Researcher: The target is a sulfurtransferase from Thermodesulfobacteriota: MISHYLELNGKRYLLSDNYQLLDLTSWDFQIRDYIARQLNLKLSDDHVKVIELIRRSYEQREKHPFVRVVTADMAREMGPEKGTMRYFYGLFPKGIHQAFQLAGLPMQGFCF

The starting nanobody, numbered sequentially along its chain, is: EVQLVESGGGLVQAGGSLRLSCVASGINLEFMPMAWYRQPPGNERDWVATIFLDEIKYADSVKGRFTVSRDNAKNTLYLQMNSLEPEDTATYYCWDKDADIWGQGTLVTVSS

Structure prediction before any mutation:
């Protein structure tokens, strides 16, 4: 595994070579936005809301949420018209694992 | 809405080959953890293979005979089945793990 430090405004972040945050406790809006730039994803207000929903879900359940859990949360907090898989995949075209990376959640193994 | 549609099933003699397709809409298969499952008549669904990014895994019963591939331009997942045996007779399904969405299935019958 290859990793490196990145410094933003005096704070250091440990990243993998594919821009995965390796120390979850360091997550903040600075590293979120840096990762989004590396993934060529422009974050809207709705992106930020969903990322925060995902972080809260992980904190509560101590596991990565399924898409259906995220869309249920989106329906409650953003309205039923936005709480759909279509809207979720519109925000995150590379899927929920892209959203996890932006949310600073731990990497998942290849597991079914 | 997210949909998966399998096709390519049919009747084939033992030793023969078939290629199954799973066409997706509403998601980009390139970035999704996907699986093939099969359900023999009167039995439960059995795992066949998984693909996530560059990582592919197979059940022991199909290794060396079945190959999974993906055509990103067509948003289609394939299962190439060679050296078919009567015990491969089943309805074959593709599954999107993150969305928990199944296709309708395609029937493969392998005759002696």
């Amino acid at each position: 595994m290859i990793s490196h430090y990145l410094e933003l405004n005096g704070k250091r972040y440990l990243l993998s070579d594919n821009y995965q945050l390796l120390d979850l406790t360091s997550w903040d809006f600075q590293i979120r936005d840096y990762i989004a730039r590396q993934l060529n994803l422009k974050l809207s207000d709705d992106h930020v809301k969903v990322i925060e929903l995902i972080r809260r879900s992980y904190e509560q359940r101590e596991k990565h949420p399924f898409v259906r859990v995220v869309t249920a949360d989106m329906a409650r907090e953003m309205g039923p018209e936005k709480g759909t898989m279509r809207y979720f995949y519109g925000l995150f075209p590379k899927g929920i694992h892209q959203a996890f990376q932006l949310a600073g959640l731990p990497m998942q193994g290849f597991c079914f | 809405e997210v949909q998966l549609v399998e096709s390519g099933g049919g009747l084939v003699q033992a030793g023969g080959s078939l290629r199954l397709s799973c066409v997706a809409s509403g998601i980009n298969l390139e970035f999704m953890p996907m699986a093939w499952y099969r359900q023999p008549p009167g039995n439960e669904r059995d795992w066949v293979a998984t693909i996530f990014l560059d990582e592919i895994k197979y059940a022991d019963s199909v290794k060396g005979r079945f190959t999974v591939s993906r055509d990103n331009a067509k948003n289609t997942l394939y299962l190439q089945m060679n050296s078919l045996e009567p015990e491969d007779t089943a309805t074959y399904y593709c599954w999107d793990k993150d969305a928990d969405i199944w296709g309708q299935g395609t029937l493969v019958t392998v005759s002696s």

Modeller: All structures and outcomes here are computed predictions, not laboratory measurements.

Researcher: What does E55K+A99T do to the nanobody?

Modeller: It gives a better predicted binder, which becomes the parent sequence. In CDR3, the larger T99 keeps alanine's contact with target M85 and also reaches Y89, which may help. In CDR2, K55 lies against target F110 as glutamate did, despite the reversed charge. Binder M32 loses target G95.

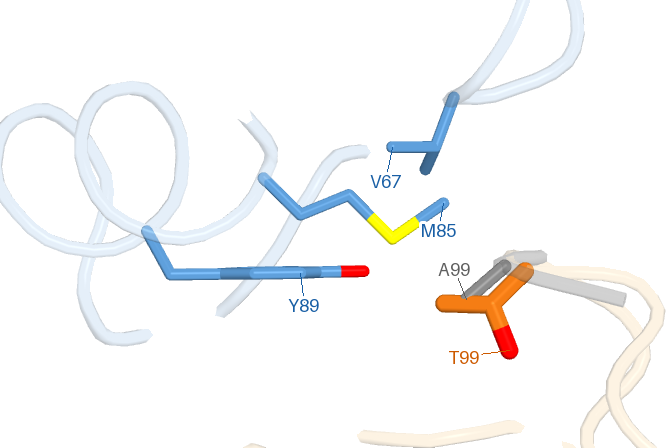
A99T beside target V67, M85 and Y89, with the old side chain gray, the new one orange and target residues blue. In every panel, a dashed line is a polar contact in that particular model; the text counts only contacts that most of the models share.

Researcher: And P33S+T99S?

Modeller: The rank is about the same, so the parent sequence stays. In CDR1, proline rested on target F112, while S33 only grazes it and H97. S99 keeps target M85 and trades packing on Y89 for a hydrogen bond, possibly an even exchange.

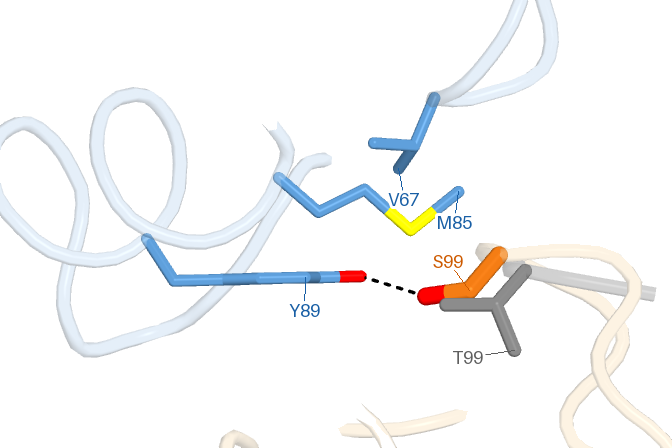
T99S near target V67, M85 and Y89.

Researcher: How does I27W+F52L fare?

Modeller: It ranks lower. In CDR1, W27 meets target Y89 as isoleucine did. In CDR2, L52 keeps target F110 but loses H97, perhaps for want of a broad ring. Binder K55 also leaves F110, and K57 loses its hydrogen bond to that residue's backbone.

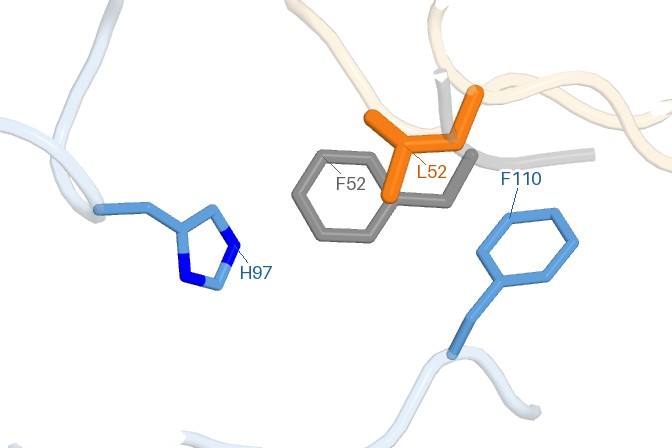
F52L with target H97 and F110.

Researcher: What about K57V+K97Y?

Modeller: There is no real change in rank. In CDR3, lysine touched only target F112, whereas Y97 contacts F66, F110 and F112. But V57 gives up lysine's packing and hydrogen bond with F110, and binder T50 and K55 lose F110 too. Gains and losses may cancel, and neither substitution is kept.

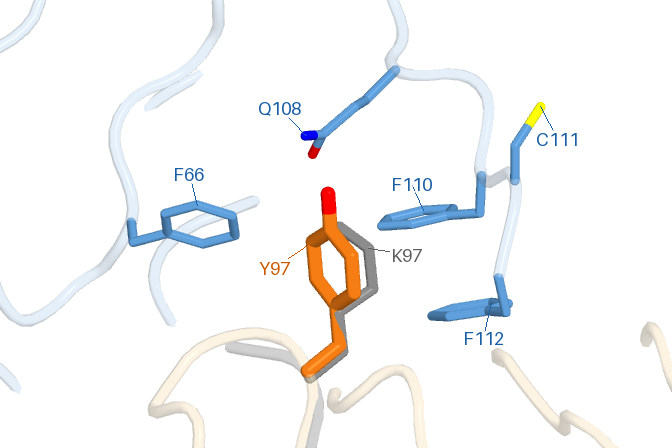
K97Y among target F66, Q108, F110, C111 and F112.

Researcher: What comes of A35F+K55V?

Modeller: A poorer predicted binder. At the end of CDR1, F35 reaches target F112, which alanine did not steadily touch. However, V55 loses target F110, and binder K57 loses its hydrogen bond there. The new ring may be too bulky, or those losses may outweigh it.

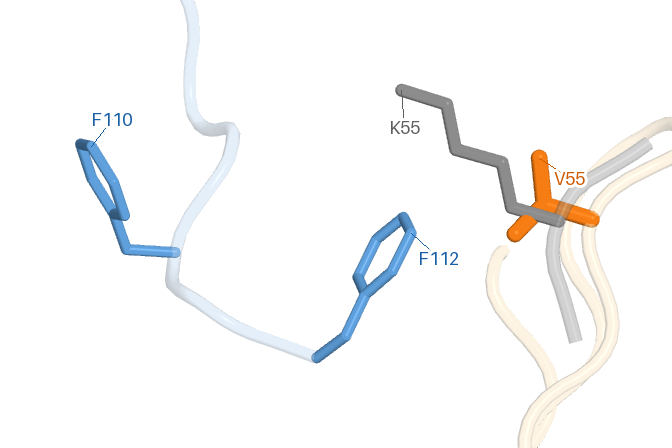
K55V near target F110 and F112.

Researcher: And M32Q+K97Y?

Modeller: This pair ranks higher and becomes the parent sequence. In CDR1, Q32 replaces methionine's packing on target Y89 with a hydrogen bond. Y97 again spans target F66, F110 and F112, aromatic company that should suit tyrosine. Binder P33 gains target H97, while T50, K55 and K57 lose contacts with F110. Since K97Y gave no gain alongside K57V, its partner appears to matter.

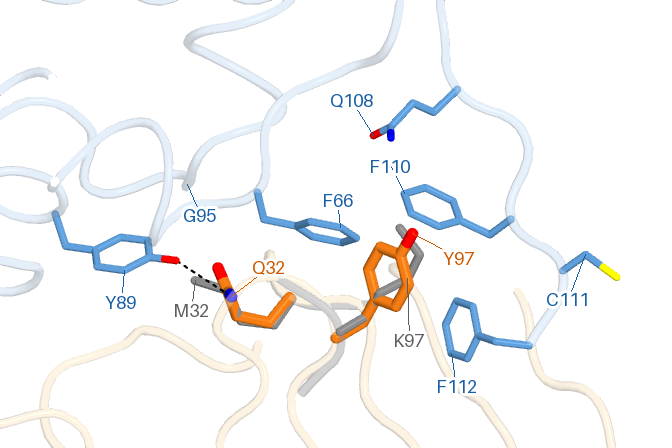
K97Y and M32Q with target F66, Y89, G95, Q108, F110, C111 and F112.

Researcher: How about F31L+D98N?

Modeller: It ranks far lower, with no reliable binding pose. In the parent sequence, F31 in CDR1 rests on target K94. D98 in CDR3 makes a backbone-to-backbone hydrogen bond with target V67, packs against I96 and H97, and hydrogen-bonds to H97. Losing either the ring or the charge could be responsible.

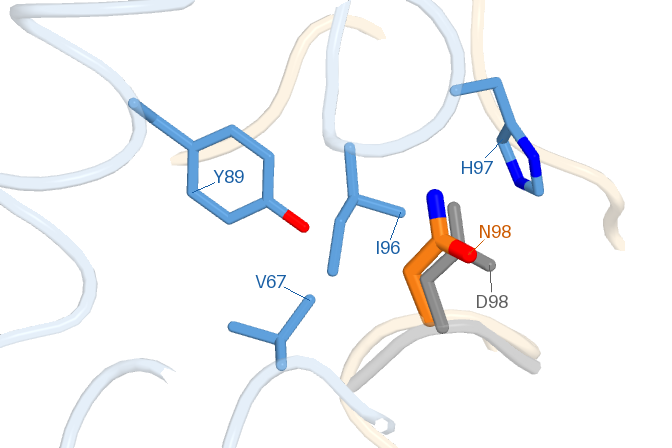
D98N laid onto the parent sequence's pose, with target V67, Y89, I96 and H97.

Researcher: What happens with Y97R+D98S?

Modeller: The result is a much poorer predicted binder. R97 leaves the target's phenylalanines for Q108. S98 keeps the backbone bond to target V67 but loses I96 and H97, which suggests that bond is not enough.

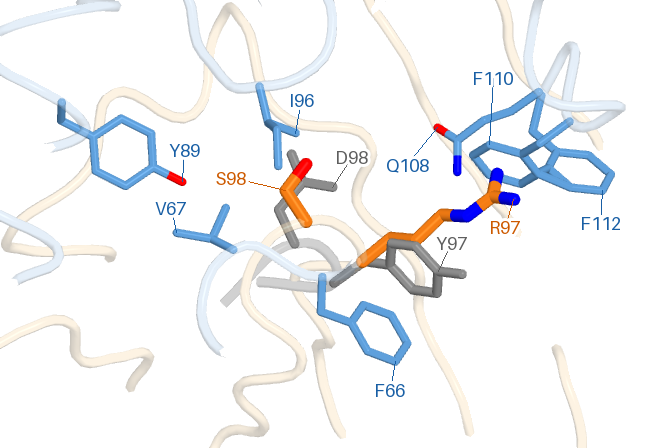
D98S and Y97R with target F66, V67, Y89, I96, Q108, F110 and F112.

Researcher: And I27T+I101F?

Modeller: The rank falls sharply. The smaller, polar T27 hardly reaches target Y89, where isoleucine packed. In CDR3, F101 settles against target M85, which isoleucine only brushed, and binder T99 and D100 gain target V67 and R68. The contacts do not readily explain so large a drop.

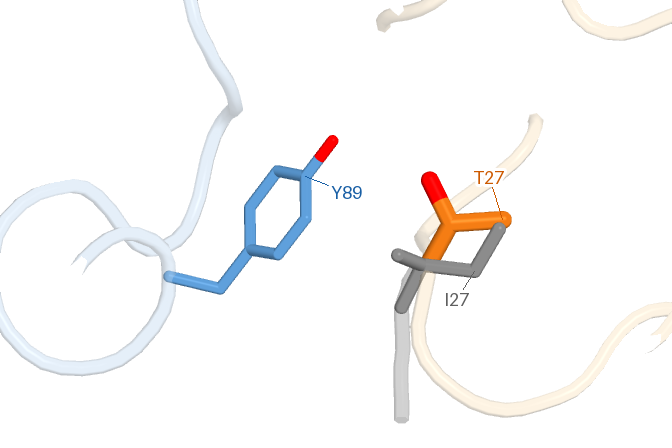
I27T beside target Y89.

Researcher: Where does F52G+T99Y land?

Modeller: Far lower, and its placement on the target is uncertain. Glycine removes the ring that lay against target H97 and F110. Tyrosine may also crowd the space by target M85 and Y89, where threonine and serine both fit.

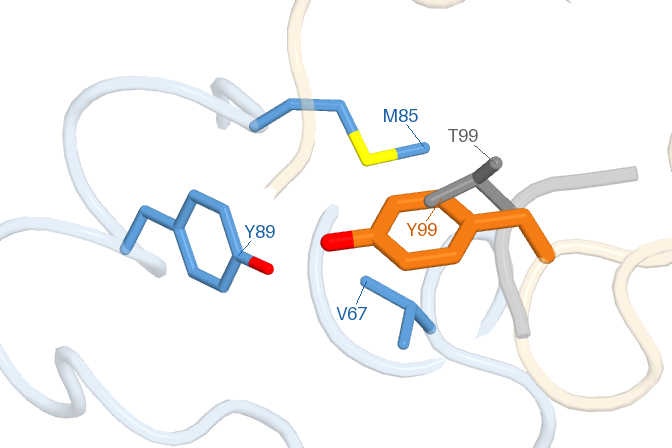
T99Y with target V67, M85 and Y89.

Researcher: What about F31K+Q32Y?

Modeller: This is a far poorer predicted binder, lacking a dependable pose. K31 would put a positive charge beside target K94, and Y32 replaces the amide that hydrogen-bonded to target Y89 with a bulky ring. Either could disturb CDR1.

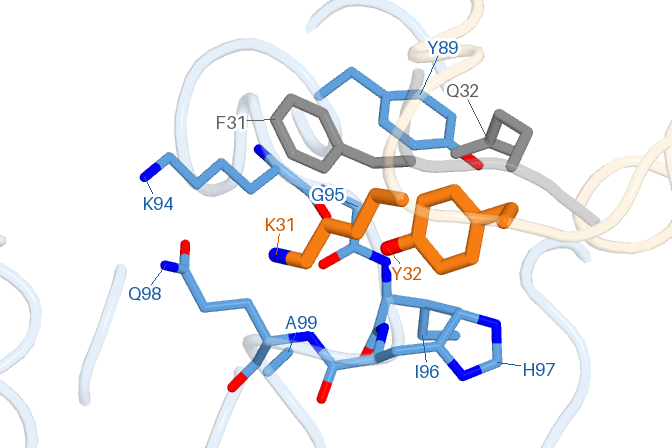
Q32Y and F31K laid onto the parent sequence's pose, with target Y89, K94, G95, I96, H97, Q98 and A99.

Researcher: And F31L+P33L?

Modeller: It ranks much lower, with no convincing pose. The ring against target K94 goes, as does the proline nestled against target H97, F110 and F112. Serine was tolerated at binder position 33 earlier, so leucine's bulk is a likelier problem there than losing proline.

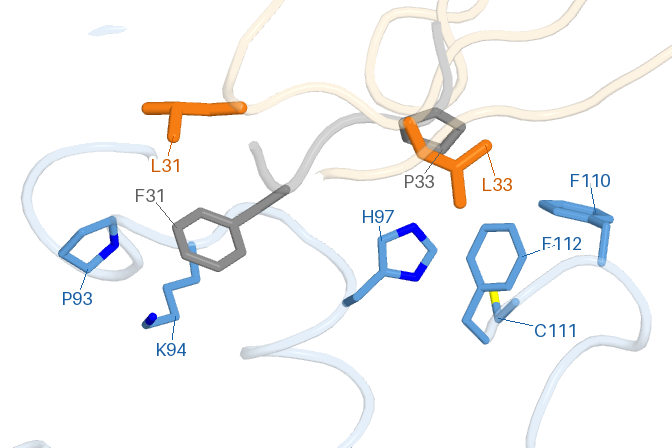
P33L and F31L with target P93, K94, H97, F110, C111 and F112.

Researcher: How does F31D+D98L do?

Modeller: Predicted binding is far poorer, and the pose is unsettled. Aspartate might pair with target K94 but lacks phenylalanine's broad face, and leucine's side chain cannot hydrogen-bond to target H97.

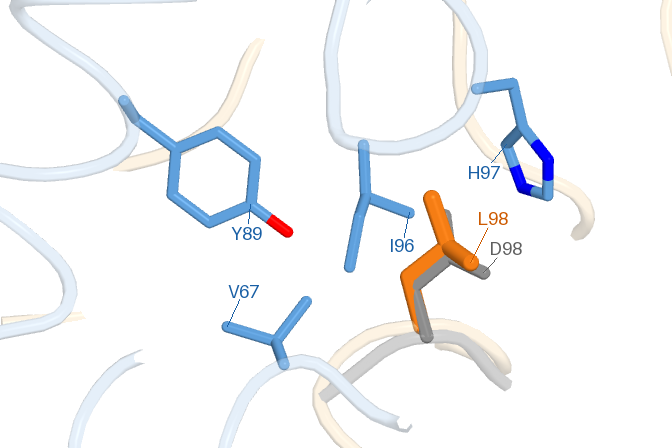
D98L laid onto the parent sequence's pose, with target V67, Y89, I96 and H97.

Researcher: What does F31W+W95V give?

Modeller: About the same rank, so the parent sequence stands. W31 lies against target K94 as phenylalanine did, consistent with an aromatic ring suiting lysine's long side chain. In CDR3, V95 loses tryptophan's contact with target F112, and binder Y97 loses target F66, with no evident net cost.

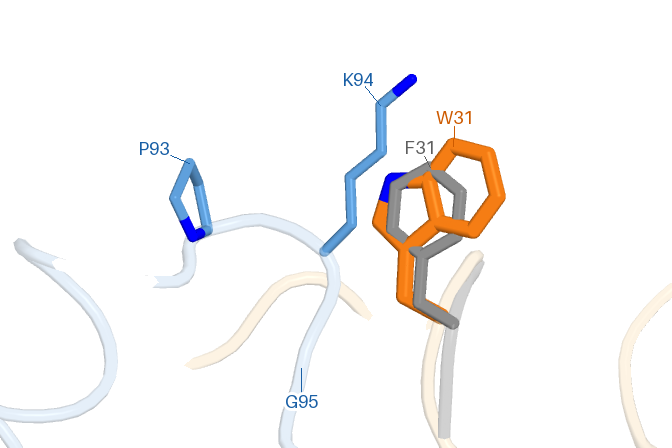
F31W beside target P93, K94 and G95.

Researcher: And F31E+D98T?

Modeller: That ranks far lower and has no trustworthy pose. Glutamate offers target K94 an opposite charge in place of a ring, while threonine removes the carboxylate by target H97. Which matters more is unresolved.

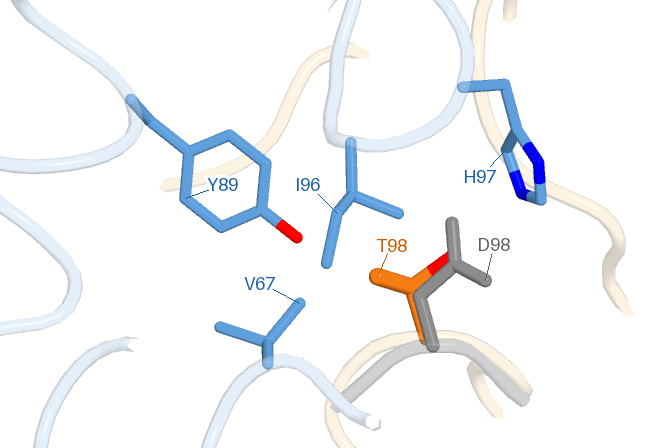
D98T laid onto the parent sequence's pose, with target V67, Y89, I96 and H97.

Researcher: What about K57I+Y97T?

Modeller: It is a much poorer predicted binder that cannot be placed with confidence. K57 only skimmed target F110 in the parent sequence. The likelier cause is therefore T97, which seems too short to span target F66, F110 and F112.

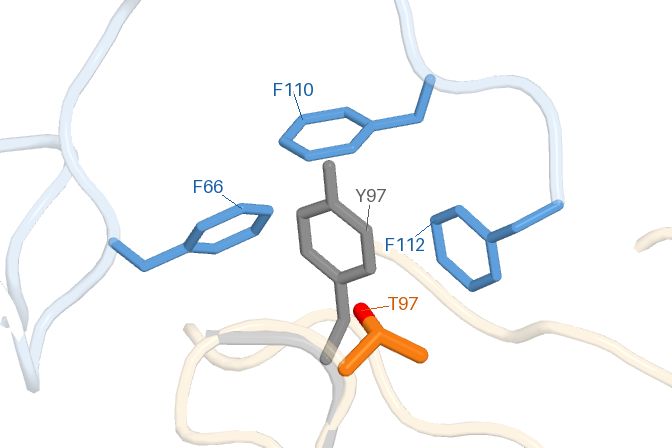
Y97T laid onto the parent sequence's pose, with target F66, F110 and F112.

Researcher: How does A35V+T50L fare?

Modeller: It ranks higher and becomes the parent sequence. V35 keeps the contact alanine now had with target F112. In CDR2, threonine touched only F112, while L50 reaches F110 too. Both add moderate hydrophobic bulk, plausibly fitting those rings more snugly. Binder Q32 also gains packing on target Y89, and I101 on M85.

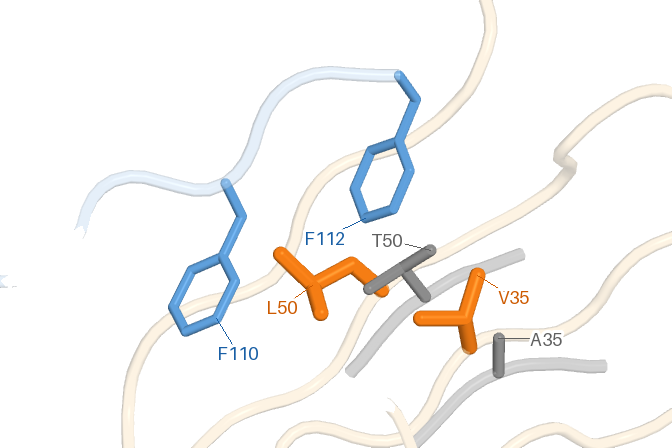
T50L and A35V with target F110 and F112.

Researcher: Which design is best overall?

Modeller: That one, carrying M32Q+A35V+T50L+E55K+K97Y+A99T. It is a far better predicted binder than the start, with a confidently modelled interface: EVQLVESGGGLVQAGGSLRLSCVASGINLEFQPMVWYRQPPGNERDWVALIFLDKIKYADSVKGRFTVSRDNAKNTLYLQMNSLEPEDTATYYCWDYDTDIWGQGTLVTVSS

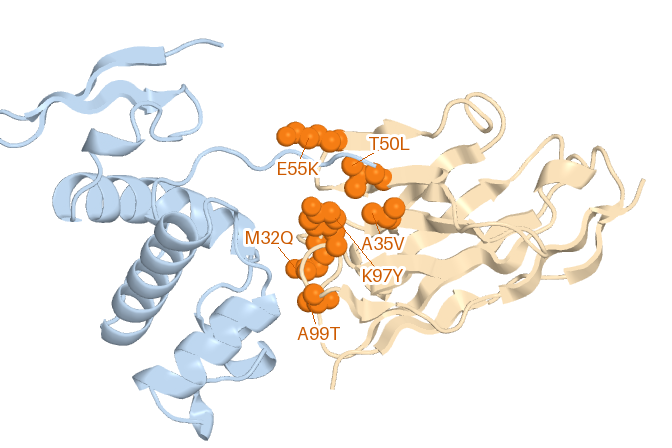
The final complex, with the target pale blue, the binder pale orange and side chains that differ from the start as orange spheres.

Researcher: What does this target want from a binder?

Modeller: The predictions favor hydrophobic cover for the target's loop residues F66, F110 and F112: tyrosine at binder position 97, valine at 35 and leucine at 50, supported by P33, W47 and F52. They favor keeping binder D98 against target V67, I96 and H97, and an aromatic residue at binder position 31 against target K94. Around the target's helical M85 and Y89, they favor binder I27, a hydrogen-bonding Q32 and a small residue such as threonine at 99.

On the binder, avoid replacing D98, putting non-aromatic residues at 31, swapping Y97 for arginine or threonine, or shrinking F52. Be wary of large rings at 32, 35 and 99. Because substitutions came in pairs, each preference for a single position remains an inference.